# Designing a minibinder for a DUF5753 domain-containing protein

Our target was a DUF5753 domain-containing protein from Actinosynnema sp. ALI-1.44.

Target sequence: MVLRKRNPLHIHTLIDEAALRRIIGTRAVMVDQLDHLVEMAKMANVTIQVLPLDLCTPGPYSGTMILLSYPESDEPDSAYVESMAGGETIGDDAVVATLSNVWEDIAAAAPSPQKSIKAIKAIRGEHAGR

Starting binder sequence: GSEWEEERKEHKEEFKEILEEIEKKGDPDSPEIKEMRALASDEDTDDAQLKRILEALLRLAFLQPDVLPIAFPFIKKLIKFLAS

In silico complex, binder last:
């Protein structure tokens, strides 16, 4: 019998630096959140990149953007864009499709995953010191 | 069913347990939790369903970080399962 893998999932997260600095709850809550992001980034199927405050990105994108893909199959990718509009559902399929069309350009312009993890740890240290 | 089918069912059951705890601490009227309730009531247990559950939990990581400690061990399990 041949060993078979399922279609392995890959997760690519683009996180606005502002979202890492904005305090939700307490600074201790933010530290815990950032520690979880660092832990998640250690997983082979997870890529995390931080979008620096000075990065020019196309379109009206803010917050956290998540791309889920199955690179070894024909299953369609899905993208999620977190909005600062509060409790409203992000239901505009045209916005999600537009982000998917420019995803590679944004990711190429952002710091590498290694540099991004260093940035997350630095911001975590700022929250922990205050 | 296959070993993966049984594991999917176990993950779905764990999700339902986690959601009950999330609802006690989080904002039950929030869109994230409403979406998770709909996913929990869906009878499907395929990978597409588990992917949608993971998407909702990842959004929770930023929108309601007070409940993240409840969800995070399950998020890790689900990521590993869907990547394997």
């Amino acid at each position: 019998m041949v060993l078979r893998k399922r279609n392995p999932l890959h997760i690519h997260t683009l996180i606005d630096e502002a979202a890492l600095r904005r305090i939700i709850g307490t600074r201790a809550v933010m530290v815990d959140q950032l520690d979880h992001l660092v832990e998640m980034a250690k997983m082979a199927n997870v890529t995390i990149q931080v979008l620096p405050l000075d990065l020019c990105t196309p379109g009206p994108y803010s917050g956290t953007m998540i791309l889920l893909s199955y690179p070894e199959s024909d299953e369609p990718d899905s993208a999620y864009v977190e909005s600062m509009a509060g409790g409203e559902t992000i239901g505009d399929d045209a916005v999600v499709a537009t982000l998917s069309n420019v995803w590679e350009d944004i990711a190429a312009a952002a710091p590498s995953p290694q540099k991004s993890i260093k940035a997350i740890k630095a911001i975590r240290g700022e929250h922990a010191g205050r | 069913g296959s070993e993966w089918e049984e594991e999917r069912k176990e993950h779905k059951e764990e999700f339902k347990e986690i959601l009950e705890e999330i609802e006690k601490k989080g904002d039950p009227d929030s869109p994230e939790i409403k979406e998770m309730r709909a996913l929990a009531s869906d009878e499907d247990t395929d990978d597409a369903q588990l992917k949608r559950i993971l998407e909702a939990l990842l959004r929770l990581a930023f929108l309601q970080p007070d409940v993240l400690p409840i969800a995070f061990p399950f998020i890790k399990k689900l990521i590993k399962f869907l990547a394997s």

All the structures and binding effects here were computed, and none was measured.

## 1. F62L + F72I + I75V

With F62L + F72I + I75V, the predicted effect was negative. No reliable complex emerged, so we can reason only from the starting contacts. The binder's Phe62, in helix 3, had lain against the target's Ile15, Leu37 and Thr64. In helix 4, Phe72 had met target His36 and Glu39, while Ile75 grazed Met40. All three side chains shrank, perhaps leaving these surfaces underfilled.

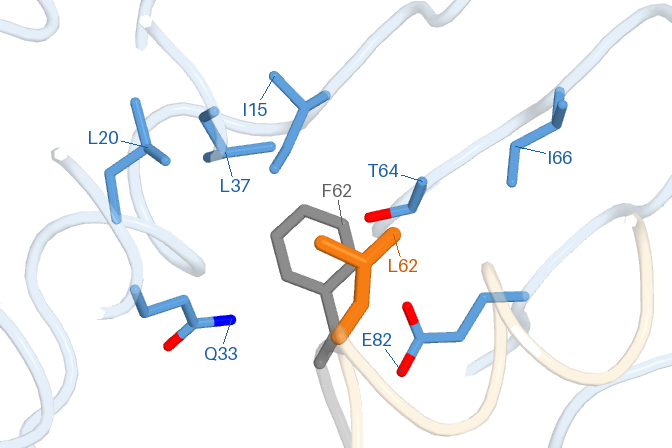
F62L near target Ile15, Leu37 and Thr64, with the old side chain gray, the new one orange and target residues blue. Only one of the repeated predictions is pictured each time, with dashes for its possible hydrogen bonds; the text goes by what most predictions agree on, which may be fewer bonds.

## 2. L54F + R59Y + F62H

L54F + R59Y + F62H was disfavored by the calculation, and its placement was uncertain. The binder's Leu54 had only brushed target Leu9 and Ile11, and Arg59 had rested on target Tyr80. Histidine kept a ring at position 62, but a smaller, more polar one, probably less suited to that largely hydrophobic pocket.

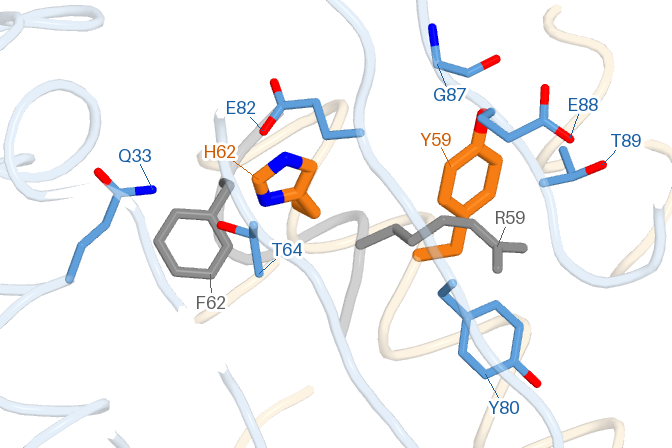
F62H and R59Y with target Gln33, Thr64, Tyr80 and Glu82.

## 3. D47W + K51R + L58P

D47W + K51R + L58P gave a poorer predicted binder, with no dependable binding mode. On helix 3, Asp47 had hardly reached target Arg6, and Lys51 had leaned on target Leu68 and Tyr70. My suspect is proline, which tends to break helices and here replaced a leucine nestled against target Ile11, Met40 and Ile66.

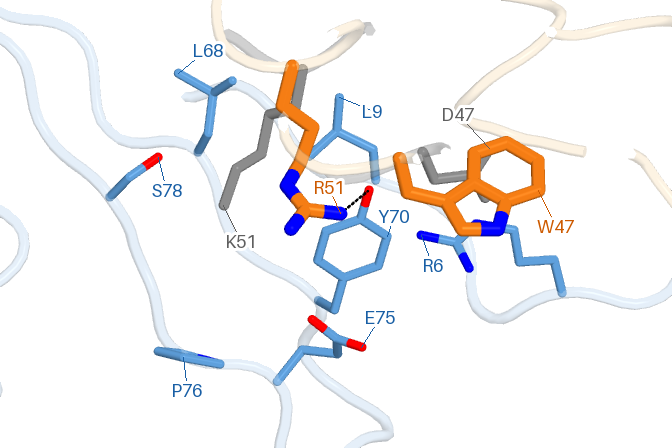
K51R and D47W with target Arg6, Leu68 and Tyr70.

## 4. A61L + F72D

A61L + F72D was computed to be unfavorable, leaving the binder's position unresolved. Its Ala61 had hydrogen-bonded to target Gln33 through the backbone, which leucine could also do in principle. Aspartate at 72, however, removed a ring and would bring negative charge toward target Glu39, a plausible penalty.

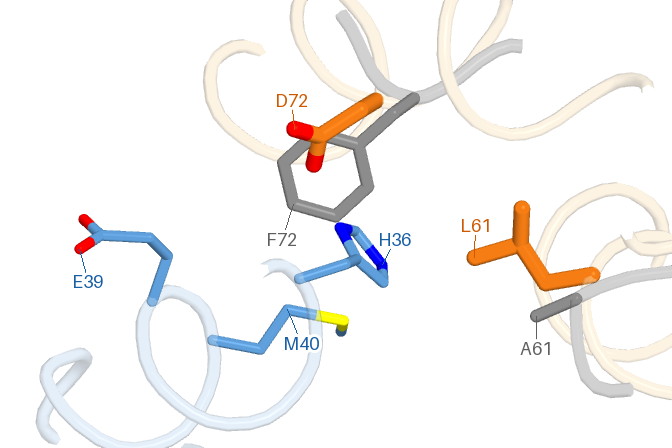
F72D and A61L, shown with target His36, Glu39 and Met40.

## 5. F62K + P65D + L68N

For F62K + P65D + L68N, the predicted effect was negative, and the docking was unconvincing. The binder's Pro65 had sat against target Ile24 and Val29, and its Leu68 against Gln33 and His36. With Phe62 also gone, three nonpolar side chains had become polar or charged, and those are generally costly to bury.

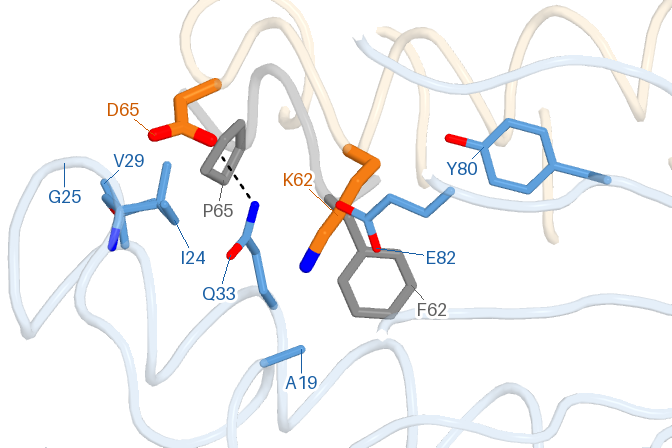
F62K and P65D near target Ile24, Val29, Gln33 and Glu82.

## 6. R59Q + A83R

R59Q + A83R was disfavored by the calculation, without a trustworthy structure. One substitution changed the binder's contact with target Tyr80. The other put a long, charged side chain at the end of helix 4, where Ala83 had met target Asn45. Crowding there is possible, but the contacts did not settle the cause.

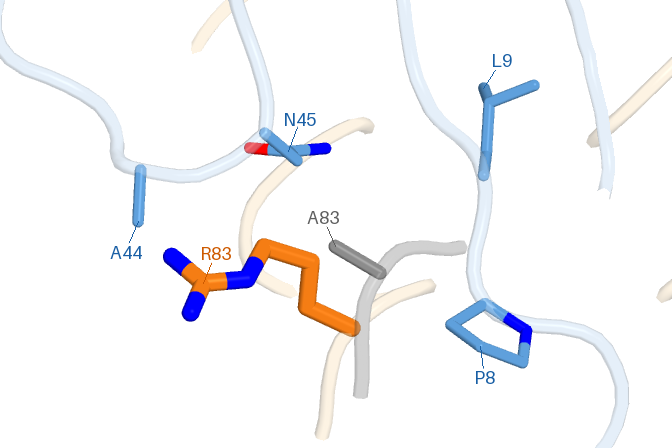
A83R beside target Pro8, Leu9, Ala44 and Asn45.

## 7. K51D + F62M + K76R

K51D + F62M + K76R was a poorer predicted binder and could not be placed reliably. Arginine could in principle preserve the salt bridge from binder Lys76 to target Glu39. But methionine gave up the flat ring at 62, and Asp51 brought a short, charged group toward target Leu68. Either might have hurt.

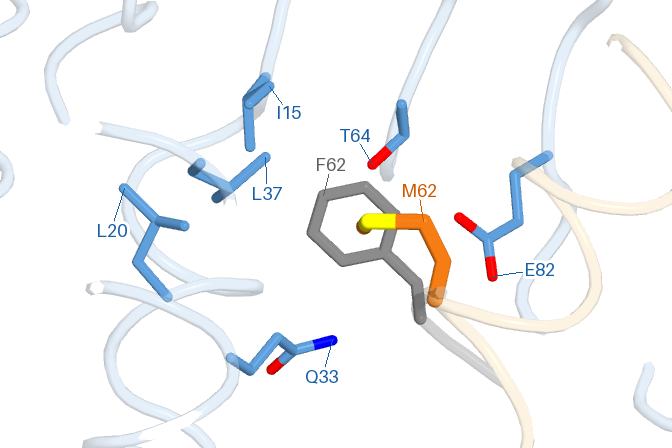
F62M, overlaid on the earlier design's pose, near target Ile15, Leu37 and Thr64.

## 8. F62W + L63F + P65I

F62W + L63F + P65I was computed to be unfavorable, with no well-defined complex. The binder's Leu63 had touched target Glu82, between the contacts made by Phe62 and Pro65. All three replacements were hydrophobic but larger, so this junction of helices 3 and 4 may have become overcrowded.

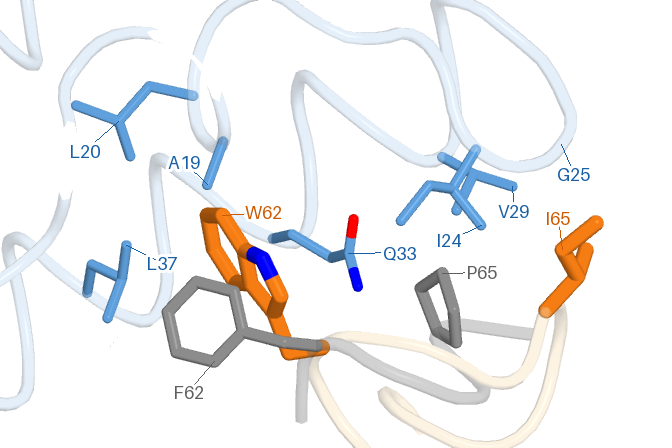
F62W and P65I near target Ile24, Val29, Gln33 and Leu37.

## 9. K51A + R59A + F72W

With K51A + R59A + F72W, the predicted effect was strongly positive, and this became the best design so far. The binder's Trp72 covered target His36 and Met40, where phenylalanine had met His36 and Glu39. The broader ring probably suited that methionine surface.

Ala51 barely reached target Leu68 and Tyr70, while Ala59 still contacted target Tyr80. Notice that Tyr80 also gained hydrogen bonds from binder Glu32 and, through its backbone, from Glu55, so trimming Arg59 may have made room. The binder's Leu68 lost its packing. We cannot divide the credit among the substitutions.

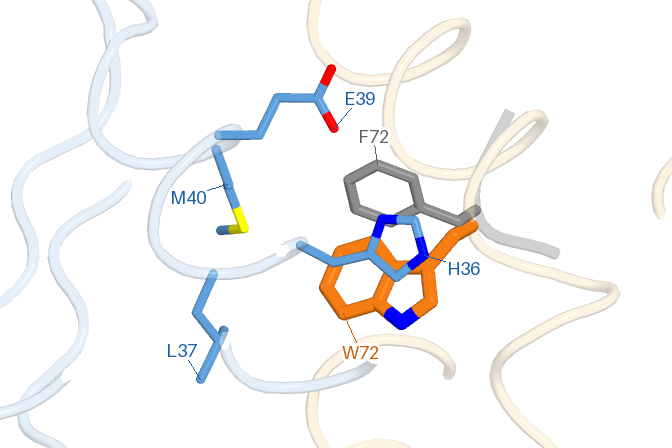
F72W with target His36, Leu37, Glu39 and Met40.

## 10. E55R + L58K

E55R + L58K, made on that new background, was strongly disfavored by the calculation, and no credible complex remained. The binder's Glu55 had hydrogen-bonded to target Ser78 and the Tyr80 backbone while packing on Leu68 and Tyr80. Its Leu58 had lain against target Met40. Two long, positive side chains probably fitted poorly on this mostly nonpolar surface.

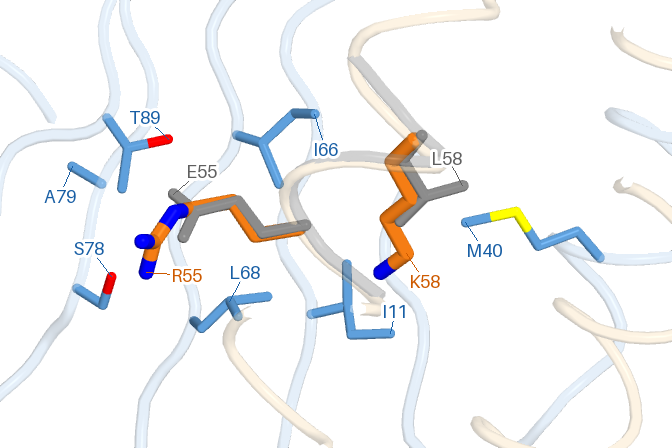
E55R and L58K, overlaid on the earlier design's pose, near target Met40, Ile66, Leu68 and Ser78.

## 11. W4E + E55L + P69D

W4E + E55L + P69D was a better predicted binder and was carried forward. The binder's Leu55 gave up glutamate's hydrogen bonds but spread across target Ile66, Leu68, Ser78, Ala79 and Tyr80, suggesting that this strand surface preferred hydrophobic cover. In helix 1, Glu4 formed a salt bridge with target Arg6, where tryptophan had packed on Val2 and Arg6. The gain came despite binder Asp69 approaching the like-charged target Asp32, and binder Glu32 losing its bond to Tyr80.

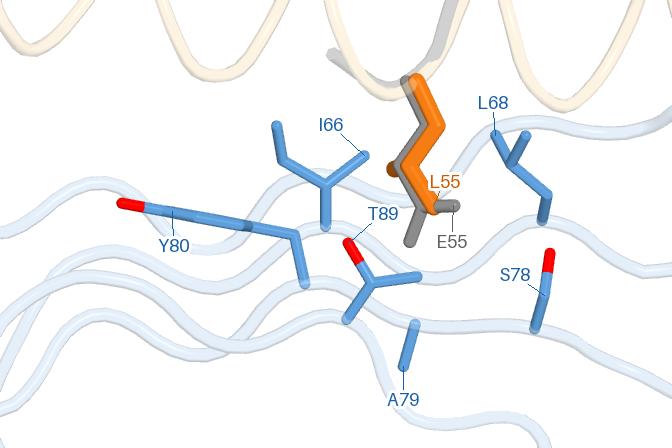
E55L with target Ile66, Leu68, Ser78, Ala79 and Tyr80.

## 12. A51S + K80E + S84N

A51S + K80E + S84N left predicted binding essentially unchanged and was not kept. The binder's Ser51 touched the target as lightly as alanine had, and Glu80 rested on target Met43 as lysine had. Asn84 lost serine's hydrogen bond to target Arg6, and binder Phe81 and Ala83 also lost contacts. The contacts do not explain why those losses cost so little.

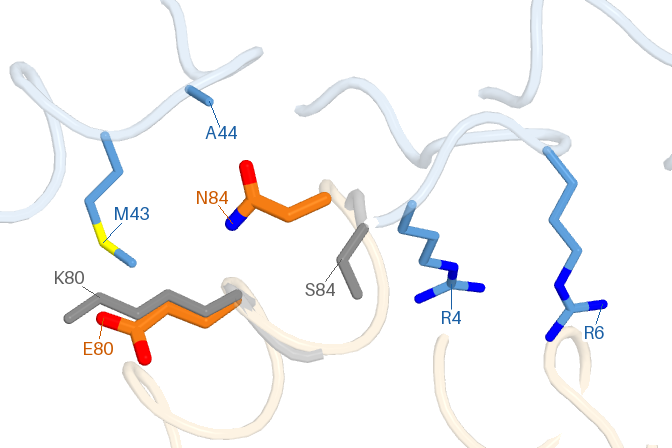
S84N and K80E with target Arg4, Arg6, Met43 and Ala44.

## 13. L58F + F62Y

L58F + F62Y was computed to be highly unfavorable. The binder's Phe58 still met target Met40 and Ile66. But Tyr62 abandoned the phenylalanine's contacts with target Thr13, Ile15, Leu37 and Ile66, turning toward Ala19 and hydrogen-bonding to Glu82. Binder Lys76 also lost its bond to target His36. Extra bulk at 58, a helical turn away, may have displaced the ring.

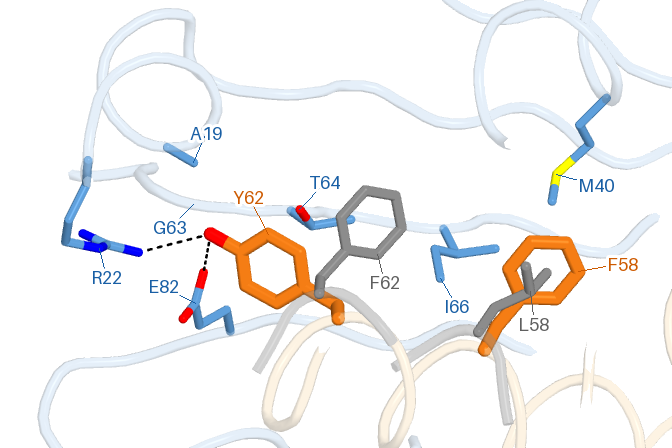
F62Y and L58F with target Ala19, Met40, Thr64, Ile66 and Glu82.

## 14. L54F + F62Y + L63H

For L54F + F62Y + L63H, the predicted effect was strongly negative. There were new contacts: binder Phe54 packed on target Ile11, and His63 hydrogen-bonded to target Glu82, both where leucines had barely touched. Yet Tyr62 again lay outside the pocket, against target Ala19 and Glu82. Binder Leu58 lost Met40, and the bonds from Glu4 and Lys76 disappeared. I read this as helix 3 sitting less well overall.

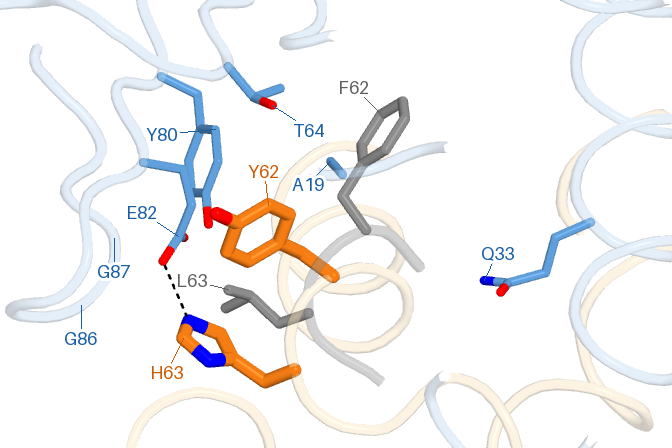
F62Y and L63H near target Ala19, Tyr80 and Glu82.

## 15. A51M + L58I + A83Y

A51M + L58I + A83Y gave a much poorer predicted binder. Its Met51 settled against target Leu9, Leu68 and Tyr70, and Tyr83 extended alanine's contact with target Asn45 to Pro8 and Ala44. Meanwhile, Ile58 kept target Ile66 but lost Met40. Added packing at the edges apparently did not make up for a poorer central fit, though none of these substitutions was tested alone.

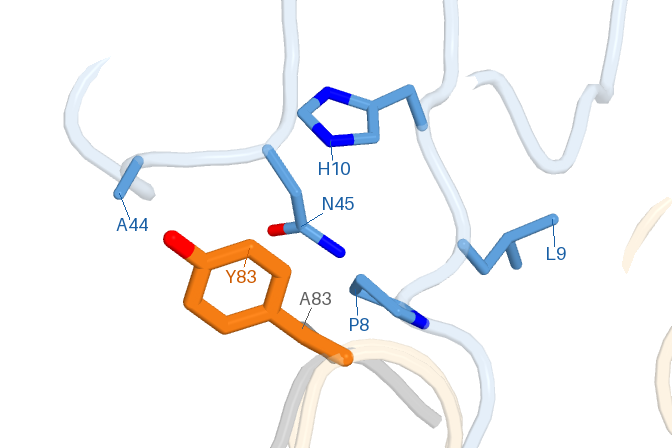
A83Y with target Pro8, Ala44 and Asn45.

## 16. E4Y + K76L + I79M

E4Y + K76L + I79M was disfavored by the calculation. The binder's Met79 matched isoleucine's contacts with target Ile11, Met40 and Met43, so the likelier costs lay elsewhere. Tyr4 gave up the salt bridge to target Arg6 and found no lasting partner. Leu76 could not make lysine's hydrogen bond to target His36 and only skimmed Glu39.

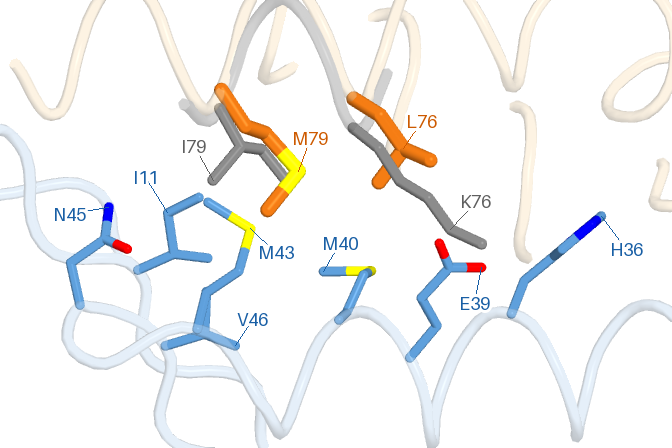
I79M and K76L with target Ile11, His36, Glu39, Met40 and Met43.

## 17. F62Y + L63Y + F81E

F62Y + L63Y + F81E was computed to be unfavorable. This time the binder's Tyr62 stayed in the pocket and hydrogen-bonded to target Thr13. Tyr63 gained packing around target Tyr80 and Glu82, plus a bond to the Gly86 backbone. However, Glu81 lost phenylalanine's packing and backbone bond with target Arg6, and the Glu4 salt bridge went too. Releasing that target loop may have outweighed the gains.

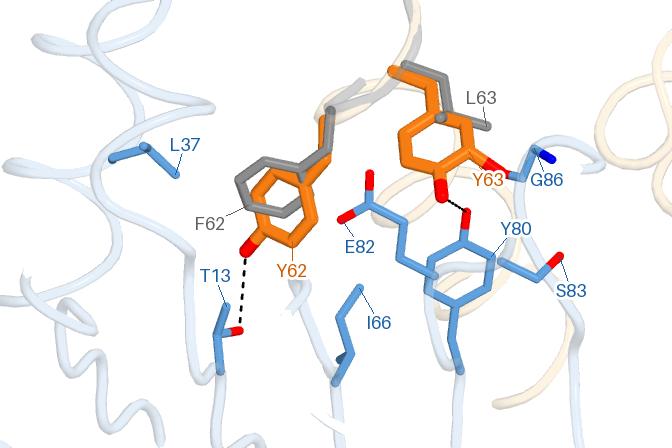
F62Y and L63Y with target Thr13, Leu37, Tyr80, Glu82 and Gly86.

## 18. F62Y + L82M

F62Y + L82M was favored by the calculation and became the best design so far. The binder's Tyr62 retained the pocket contacts and added the hydrogen bond to target Thr13. Met82 preserved leucine's packing and backbone pairing with target Leu9. Binder Glu32 regained target Tyr80 and the like-charge contact of Asp69 eased, although Lys80 left target Met43.

Compare the earlier Tyr62 variants. Tyrosine seems to have helped when its ring stayed seated and the Arg6 contacts were left intact, though it was never tested alone.

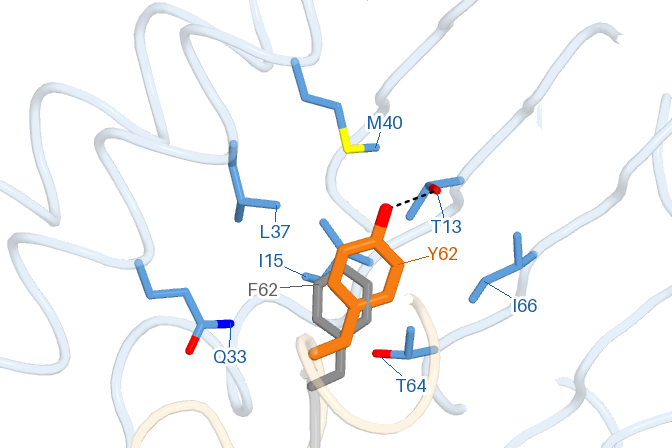
F62Y with target Thr13, Ile15, Leu37, Thr64 and Ile66.

## 19. L68S + M82F + S84N

With L68S + M82F + S84N, the predicted effect was positive, and all three were kept. The binder's position 68 had no stable contact before or after, and Phe82 held target Leu9 as methionine had. Asn84 exchanged a backbone bond to target Arg6 for backbone pairing with Lys5, although it had also appeared in the neutral variant 12. Binder Trp72 gained target Leu37 and Lys80 regained Met43, while Leu58 lost Ile11 and Lys76 lost Met43. These small shifts pointed to no single cause.

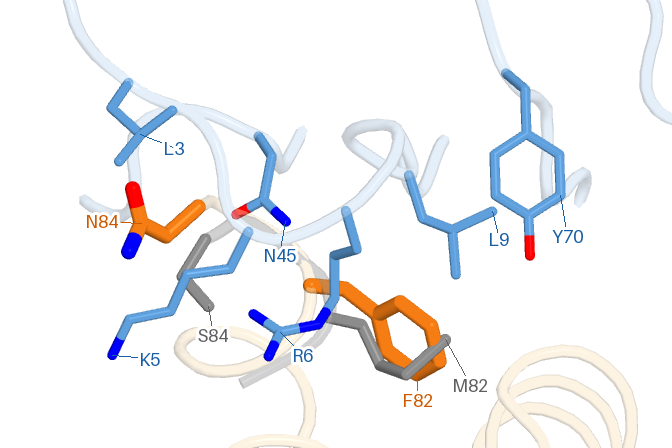
M82F and S84N with target Lys5, Arg6, Leu9 and Asn45.

## The final design and what the target wants

Variant 19 was the best overall, a far better predicted binder than the start, with a confidently modelled interface. It carried W4E + K51A + E55L + R59A + F62Y + L68S + P69D + F72W + L82F + S84N.

Final binder sequence: GSEEEEERKEHKEEFKEILEEIEKKGDPDSPEIKEMRALASDEDTDDAQLARILLALLALAYLQPDVSDIAWPFIKKLIKFFAN

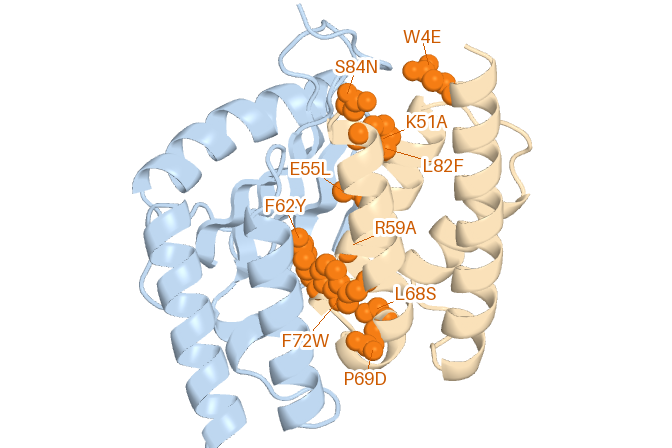
The final complex, with the target pale blue, the binder pale orange and side chains that differ from the start as orange spheres.

So what did the predictions favor, bearing in mind that substitutions always came in groups? On binder helix 3, they favored leucine at 55 across the target's strands and leucine at 58 against Met40 and Ile66. Position 62 suited phenylalanine, or tyrosine bonded to target Thr13, seated against Ile15 and Leu37. Small side chains served at 51 and 59.

On helix 4, they favored tryptophan at 72 over target His36, Leu37 and Met40, lysine at 76 for His36 and Glu39, and isoleucine at 79 against Ile11 and Met43. Phenylalanine at 81 and a hydrophobic residue at 82 held target Arg6 and Leu9, helped by backbone hydrogen bonds. Acidic residues on helix 1 complemented Arg6.

The predictions disfavored variants that replaced binder Leu58, put positive charge at 55 or 62, shrank position 72, or added bulk at 54, 63 or 83. Above all, they argued against gaining contacts at the edges at the expense of the central hydrophobic fit.